# Side-chain swaps in a minibinder for a CinA family protein

The target is a CinA family protein from Microbacterium.

Target sequence: MSDTSLDEAVTNLAADLTRRGARLAVAESLTSGAVGTALGRGPDTQEWFAGSVVAYQMATKTHVLGVDADIDPCSAECAIQLATGVRRLVDTDYAVAVTGVGGPDADDAGHPAGTVYIAAVSDDASTWRLHEFDGDPAAVIAQSVEAAVALLREVVNPVSGARRDA

Starting minibinder: MEKKIIVFEKGKAYEISEEELKKGKILEGTVNFKYGYVRLKVEFDEPPEEKEIEMTEEIEEIRRNAPKAEEREEKGRKLYSIIMKILKRR

Predicted structure:
């Protein structure tokens, strides 16, 4: 996805969030703030973007976001706990979390480079996706940002192209 | 009692066991607390063993009642617990 397509996706997400009067928080690991940067380029961020917490090390995930200390950081459970933790921490309607292996090597547990879990949470639902991205660490991060925004758009607007809320 | 997963497709119902589900790789999942359902996208190396079951009045009632807000929150939490146990054992 080009930068223009990502910017358009963020613009549409911002419109959906503004229409709902909803706020969004982010928890990041491997992406090191890239999701927050992409969202921060959007319109009207004061209305909907609460912020991003970069929880790179396990201790930060545990102490700041309440993630279980013995959890596998490259897992659906960890992504959900990160999103839940940041949503609670900054009191938002939605949260998205990204955690995984950027590479170039597999992690200590043997997950291949490019293994990324993305989760989005709200009062209504928890949704997660496993991605197996190709490319070097920069490409994995870029694809992770695009996927996080895509997941958010689906969670905020679950009937793509047919919005019927007020 | 053993938990059963019922899948609805094209007017028919199918049953898949937790054991068969564990053989798959879960690519996506949603636990909807508001409407009380779980949706999974699972990849299998071989087609999973699933069994078509009769669309009885009881099964139709399950299908008809799936998205009801108040009743679904507790059901959603129970379903979430089940799915998280499956994910942890992988």
């Amino acid at each position: 996805m080009s930068d223009t397509s990502l910017d358009e996706a963020v613009t549409n997400l911002a419109a959906d969030l503004t229409r709902r009067g909803a706020r969004l928080a982010v928890a990041e690991s491997l992406t090191s703030g890239a999701v927050g940067t992409a969202l921060g380029r959007g319109p009207d961020t004061q209305e909907w973007f609460a912020g991003s917490v970069v929880a790179y090390q396990m201790a930060t995930k545990t102490h700041v976001l309440g993630v279980d200390a013995d959890i596998d950081p490259c897992s659906a459970e960890c992504a959900i706990q990160l999103a839940t933790g940041v949503r609670r921490l900054v009191d938002t309607d939605y949260a998205v979390a990204v955690t995984g292996v950027g590479g170039p090597d597999a992690d200590d547990a043997g997950h291949p480079a490019g293994t990324v879990y993305i989760a989005a949470v709200s009062d209504d639902a928890s949704t997660w996706r496993l991605h197996e991205f190709d490319g070097d660490p920069a490409a994995v991060i870029a694809q992770s940002v695009e996927a996080a925004v895509a997941l958010l758009r689906e969670v905020v607007n679950p009937v793509s192209g047919a919005r019927r809320d007020a | 009692m053993e938990k059963k997963i019922i899948v609805f497709e094209k007017g028919k119902a199918y049953e898949i066991s937790e054991e068969e589900l564990k053989k798959g790789k879960i690519l996506e999942g949603t636990v909807n607390f508001k409407y009380g359902y779980v949706r999974l996208k699972v990849e299998f190396d071989e087609p999973p063993e699933e069994k078509e079951i009769e669309m009885t009045e009881e099964i139709e009632e399950i299908r008809r009642n799936a998205p009801k807000a108040e009743e679904r929150e507790e059901k959603g939490r129970k379903l979430y617990s089940i799915i998280m146990k499956i994910l942890k054992r992988r």

All structures and binding effects described here come from computation, and none has been measured.

## Glu28 to Ile, Gly29 to Met, Asn32 to Ile

What happens when three positions in the binder's third strand turn hydrophobic? Glu28 forms a salt bridge with the target's Arg129, Gly29 pairs backbone to backbone with its Trp128, and Asn32 grazes its Asp124 and Ala125.

This variant is far less likely to bind, by the model, so the starting sequence remains the working design. No reliable bound structure emerges. Ile cannot form the salt bridge, but any of the swaps could contribute.

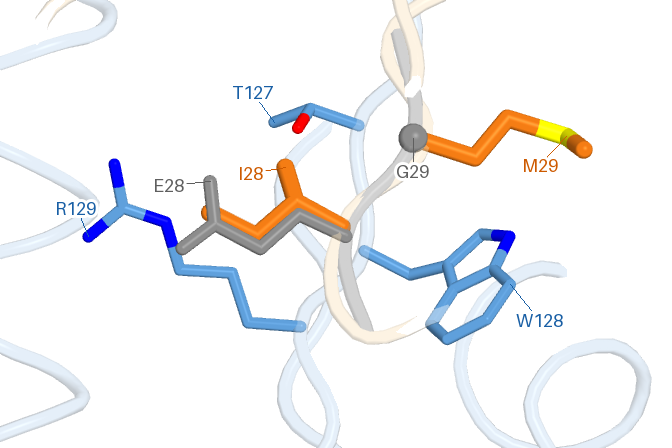
Gly29 to Met and Glu28 to Ile beside the target's Thr127, Trp128 and Arg129, with old side chains gray, new ones orange and target residues blue. Throughout, dashed lines are the polar contacts of just the one model drawn; the description keeps to bonds found in a majority of the models.

## Gly29 to Asn, Met84 to Glu, Leu87 to Lys

How do polar residues fare around the target's Trp128? Gly29 hydrogen-bonds to its backbone, while the binder's loop residues Met84 and Leu87 rest against it. Met84 also touches the target's Glu77.

The swaps are predicted to improve binding and enter the working design. The binder shifts, Glu84 and Lys87 make no lasting target contact, and Asn29 adds packing against Trp128 to the backbone bond. The binder's Thr30 now nestles against the target's Thr127, and its Lys68 forms a salt bridge with the target's Glu154. A closer fit along the strand may explain the gain, though no single swap can be credited.

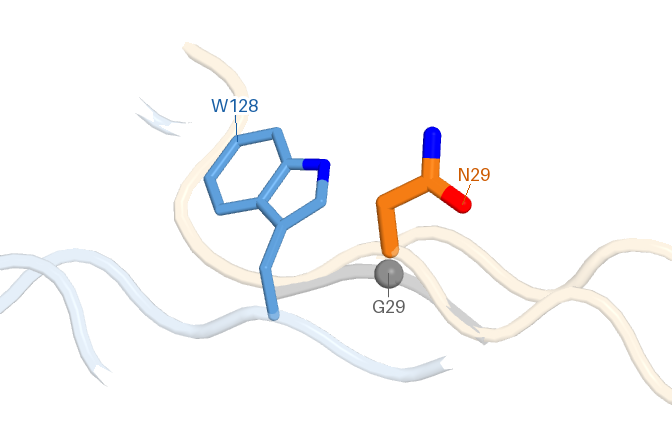
Gly29 to Asn beside the target's Trp128.

## Ala66 to Asp

Does a charge matter in a binder loop? Ala66 has no persistent contact with the target.

Asp here is expected to enhance affinity and is carried forward. It makes no lasting contact either, but the neighboring Pro67 now lies against the target's Ala162. The effect may be indirect, through the loop's shape.

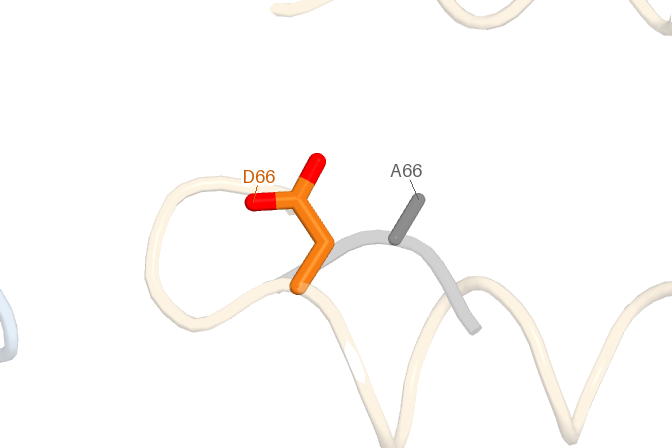
Ala66 to Asp, with no target residue near enough to draw.

## Lys78 to Leu

What about removing a charge from the binder's fifth strand? Lys78 also lacks a stable target contact.

By the model, the variant is more likely to bind, and it becomes the working design. Leu78 stays clear of the target and the Pro67 contact disappears, so the contacts do not explain the gain.

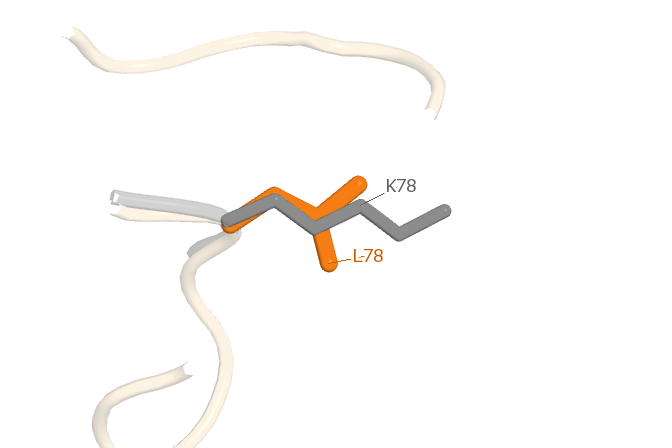
Lys78 to Leu, with no target residue near enough to draw.

## Glu28 to Arg

What does reversing a charge do? The binder's Glu28 lies along the target's Arg129 and forms a salt bridge with it.

The reversal is predicted to impair binding severely and is dropped. Arg28 still rests on Arg129, but now two positive groups meet. The binder's Lys68 loses its bridge to the target's Glu154, although its Asn29 gains a hydrogen bond to the target's Thr127. Repulsion and the lost bridges probably dominate.

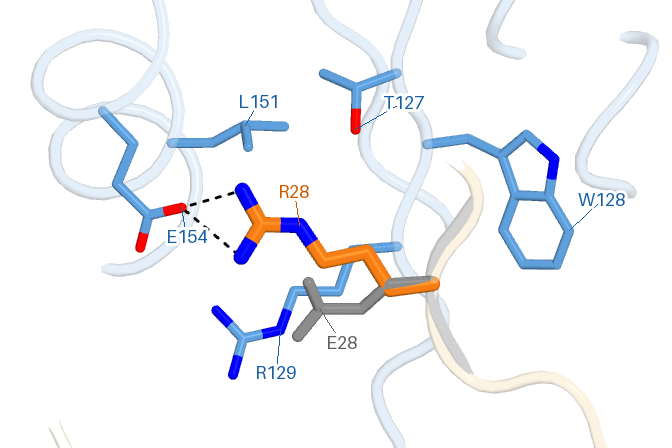
Glu28 to Arg among the target's Thr127, Trp128, Arg129, Leu151 and Glu154.

## Glu28 to Asp, Asn29 to Ser, Asn32 to Ala

How does the strand respond to shorter side chains? Glu28 pairs with the target's Arg129, Asn29 bonds to and leans on its Trp128, and Asn32 brushes its Asp124 and Ala125.

A large reduction in affinity is expected, and the working design stands. Asp28 and Ser29 preserve their predecessors' contacts, while Ala32 skims only Asp124. The binder's Lys34, however, loses both backbone bonding and packing with Asp124. That end of the strand may have loosened.

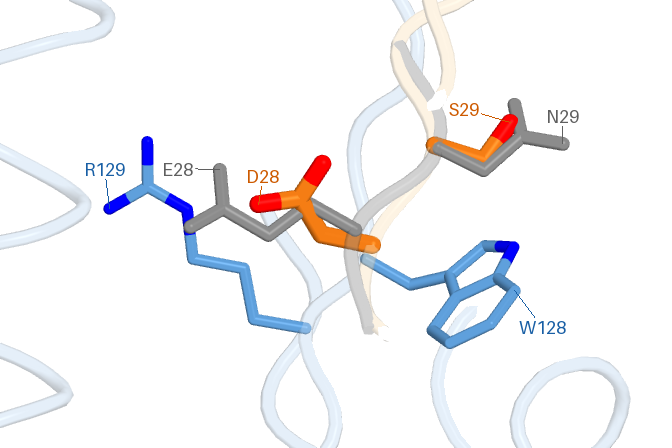
Asn29 to Ser and Glu28 to Asp beside the target's Trp128 and Arg129.

## Ile26 to Met

Can one hydrophobic residue stand in for another? The binder's Ile26 sits against the target's Trp128.

This lone swap is predicted to impair binding sharply and is not kept. The model cannot place the binder with confidence. Ile branches near the backbone and favors strands, so flexible Met may support both the strand and the tryptophan contact less well.

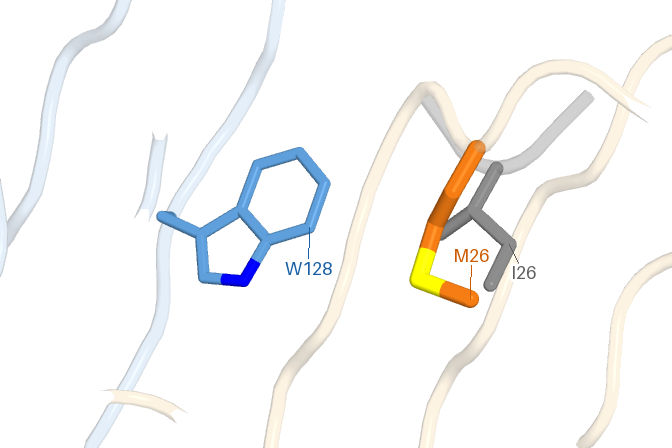
Ile26 to Met beside the target's Trp128.

## Leu27 to Ala, Glu28 to Asp, Phe33 to Met

What follows from changing both ends of this binder segment? Leu27 pairs with the backbone of the target's Leu130, and Glu28 bridges to its Arg129. Phe33, in the following loop, bonds to the backbone of the target's Asp124 and covers that residue and Ala125.

The variant is much less likely to bind, by the model, and is set aside. It has no dependable bound structure. Ala and Asp favor strands less than the residues they replace, which may matter, but the three effects cannot be separated.

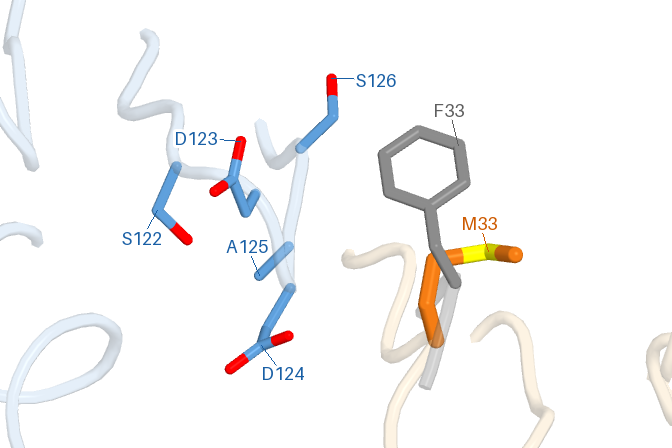
Phe33 to Met near the target's Ser122 through Ser126.

## Asn29 to Met

Would the target's Trp128 prefer a hydrophobic neighbor? The binder's Asn29 touches it and hydrogen-bonds to its backbone.

Met is expected to reduce affinity greatly, so Asn stays. Both contacts survive, but the binder shifts. Its Phe8, Ala13 and Tyr35 meet the target's Arg164, Ala166 and Gly161, respectively, while its Lys68 loses the bridge to the target's Glu154. The new contacts with the target's tail appear to be a poor exchange.

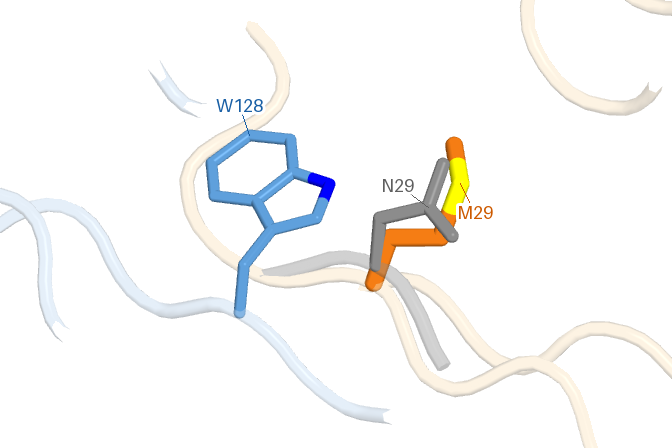
Asn29 to Met beside the target's Trp128.

## Glu28 to Val

Is a strand-favoring residue a fair trade for a charge? The binder's Glu28 offers the target's Arg129 both packing and a salt bridge.

The swap is predicted to impair binding and is left out. Val28 retains only the packing. With no other edit involved, this suggests that the negative charge itself helps. The penalty is smaller than with Arg, as fits losing attraction without adding repulsion.

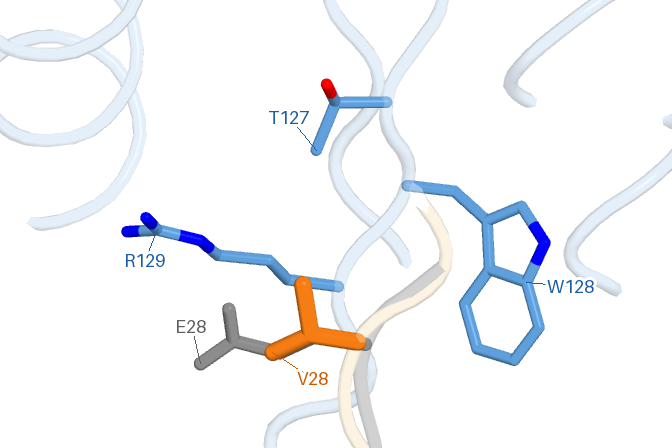
Glu28 to Val beside the target's Thr127, Trp128 and Arg129.

## Asn29 to Gln, Phe33 to Lys, Ile82 to Pro

What comes of a longer amide, a new charge and a proline? Asn29 bonds to and rests on the target's Trp128. Phe33 bonds to its Asp124 and covers Asp124 and Ala125, while Ile82, in the binder's fifth strand, has no regular target contact.

Together the swaps are expected to enhance affinity, and the working design takes all three. Gln29 keeps both Trp128 contacts, Lys33 keeps only the backbone bond, and Pro82 stays off the target. The binder's Thr30 loses its packing on the target's Thr127. Lys may suit the acidic loop around Asp124, but it forms no salt bridge, and the contacts leave the gain unexplained.

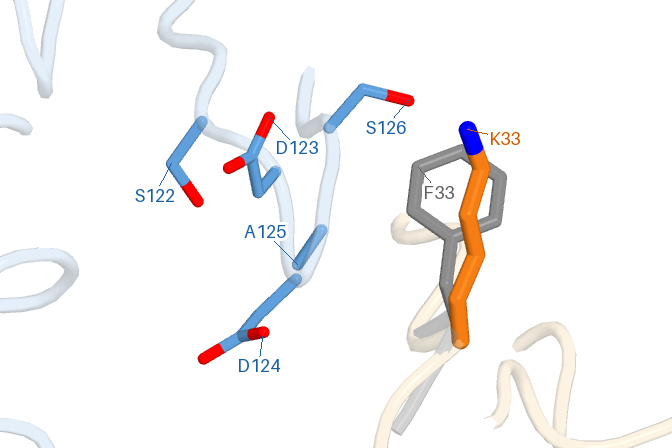
Phe33 to Lys near the target's Ser122 through Ser126.

## Asn32 to Gly, Arg64 to Lys, Ile86 to Phe

How much do peripheral binder residues matter? Asn32 grazes the target's Asp124 and Ala125, loop residue Ile86 skims its Asp123, and helix residue Arg64 has no lasting contact.

By the model, this variant is far less likely to bind, and it is discarded. Gly32 remains in slight contact, while Lys64 and Phe86 have no stable partner. The binder's Thr30 regains its packing, but Lys34 lets go of the target's Asp124, as it did in the Ala32 variant. Asn32 may help shape this end of the strand, though it is never changed alone.

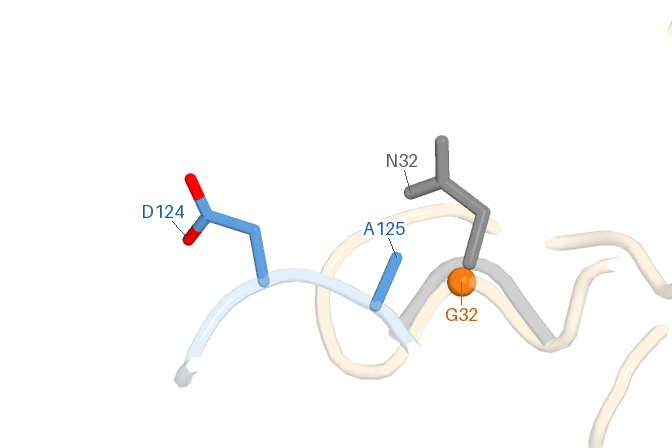
Asn32 to Gly beside the target's Asp124 and Ala125.

## Glu28 to Gln, Gln29 to Leu, Glu71 to Arg

What if the binder gives up two acids and gains a leucine? Glu28 bridges to the target's Arg129, Gln29 bonds to and lies on its Trp128, and loop residue Glu71 just reaches its Ser160.

Affinity is expected to fall, so the working design is unchanged. Gln28 hydrogen-bonds to the target's Thr127, Arg129 and Glu154. Leu29 keeps the Trp128 contacts and adds a backbone bond to Thr127, and Arg71 touches the target's Ala162. These additions may not repay the lost salt bridge, which would agree with the Val28 result.

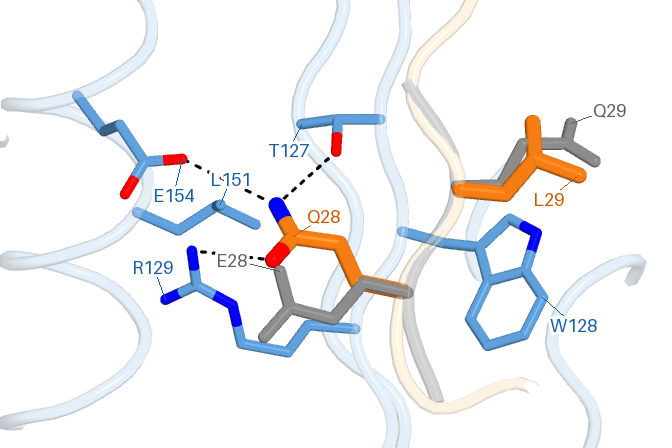
Glu28 to Gln and Gln29 to Leu among the target's Thr127, Trp128, Arg129, Leu151 and Glu154.

## Gln29 to Met, Thr30 to Pro, Glu71 to Met

How does the binder take a proline flanked by a new methionine, plus another in a loop? Gln29 pairs with the target's Trp128, Thr30 hydrogen-bonds to its Thr127, and Glu71 brushes its Ser160.

The combination is predicted to impair binding heavily and goes no further. No trustworthy complex forms in the model. Proline lacks threonine's hydroxyl and tends to distort strands, and Met29 has already fared badly alone, so both are plausible causes.

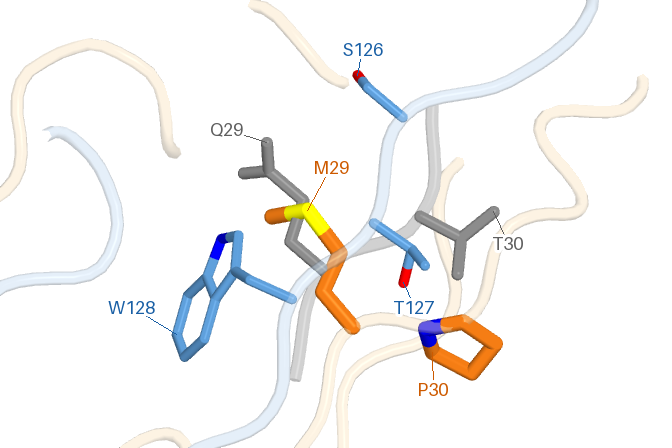
Gln29 to Met and Thr30 to Pro beside the target's Ser126, Thr127 and Trp128.

## Glu28 to Gly, Gln29 to Phe, Arg64 to Leu

What happens when one strand residue shrinks and its neighbor turns aromatic? Glu28 pairs with the target's Arg129, Gln29 bonds to and rests on its Trp128, and Arg64 makes no lasting contact.

A steep drop in affinity is expected, and the swaps are not adopted. Gly28 only skims Trp128 and Arg129, Phe29 keeps the Trp128 contacts and bonds to the target's Thr127, and Leu64 stays clear. The binder's Arg39 bridges to the target's Glu154 but nears the positive Arg129. Losing Glu28's charge and packing probably contributes.

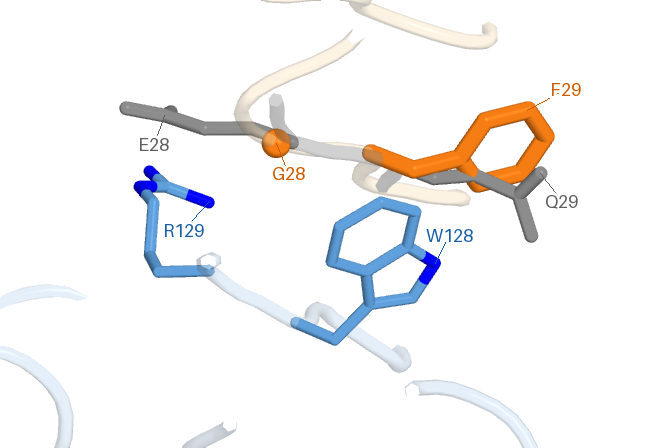
Gln29 to Phe and Glu28 to Gly beside the target's Trp128 and Arg129.

## What the target wants from a binder

The best design carries Gly29 to Gln, Phe33 to Lys, Ala66 to Asp, Lys78 to Leu, Ile82 to Pro, Met84 to Glu and Leu87 to Lys. By the model, it is far more likely to bind than the starting sequence, and its interface is confidently predicted.

Final sequence: MEKKIIVFEKGKAYEISEEELKKGKILEQTVNKKYGYVRLKVEFDEPPEEKEIEMTEEIEEIRRNDPKAEEREEKGRLLYSPIEKIKKRR

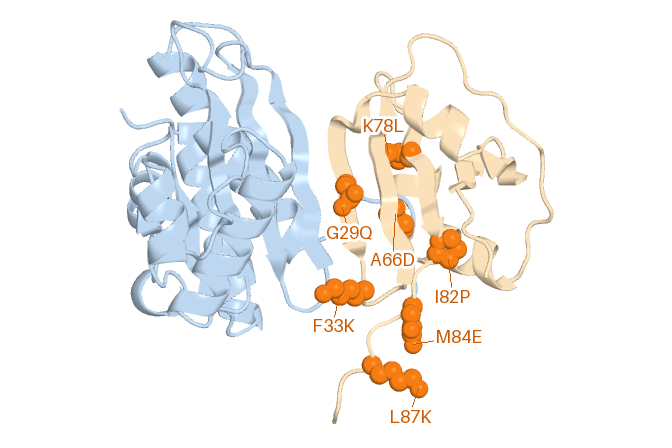
The final complex, with the target pale blue, the binder pale orange and side chains that differ from the start as orange spheres.

The predictions favor a binder strand paired along the target's own. Binder residues Leu27, Gln29 and Val31 bond to the backbone of the target's Leu130, Trp128 and Ser126, and Lys33 and Lys34 continue the pairing at its Asp124.

For the target's Trp128, they favor branched Ile at binder position 26 and an amide, Asn or Gln, at 29. The binder's Thr30 supplies a hydrogen bond to the target's Thr127. Complementary charges complete the interface, with binder residues Glu28, Lys25 and Lys68 meeting the target's Arg129, Glu132 and Glu154, respectively.

The predictions argue most directly against Met at binder positions 26 or 29 and against removing or reversing the charge at 28. On evidence from combined swaps only, they also discourage Pro at 30, shortening Glu28 to Asp and replacing Asn32.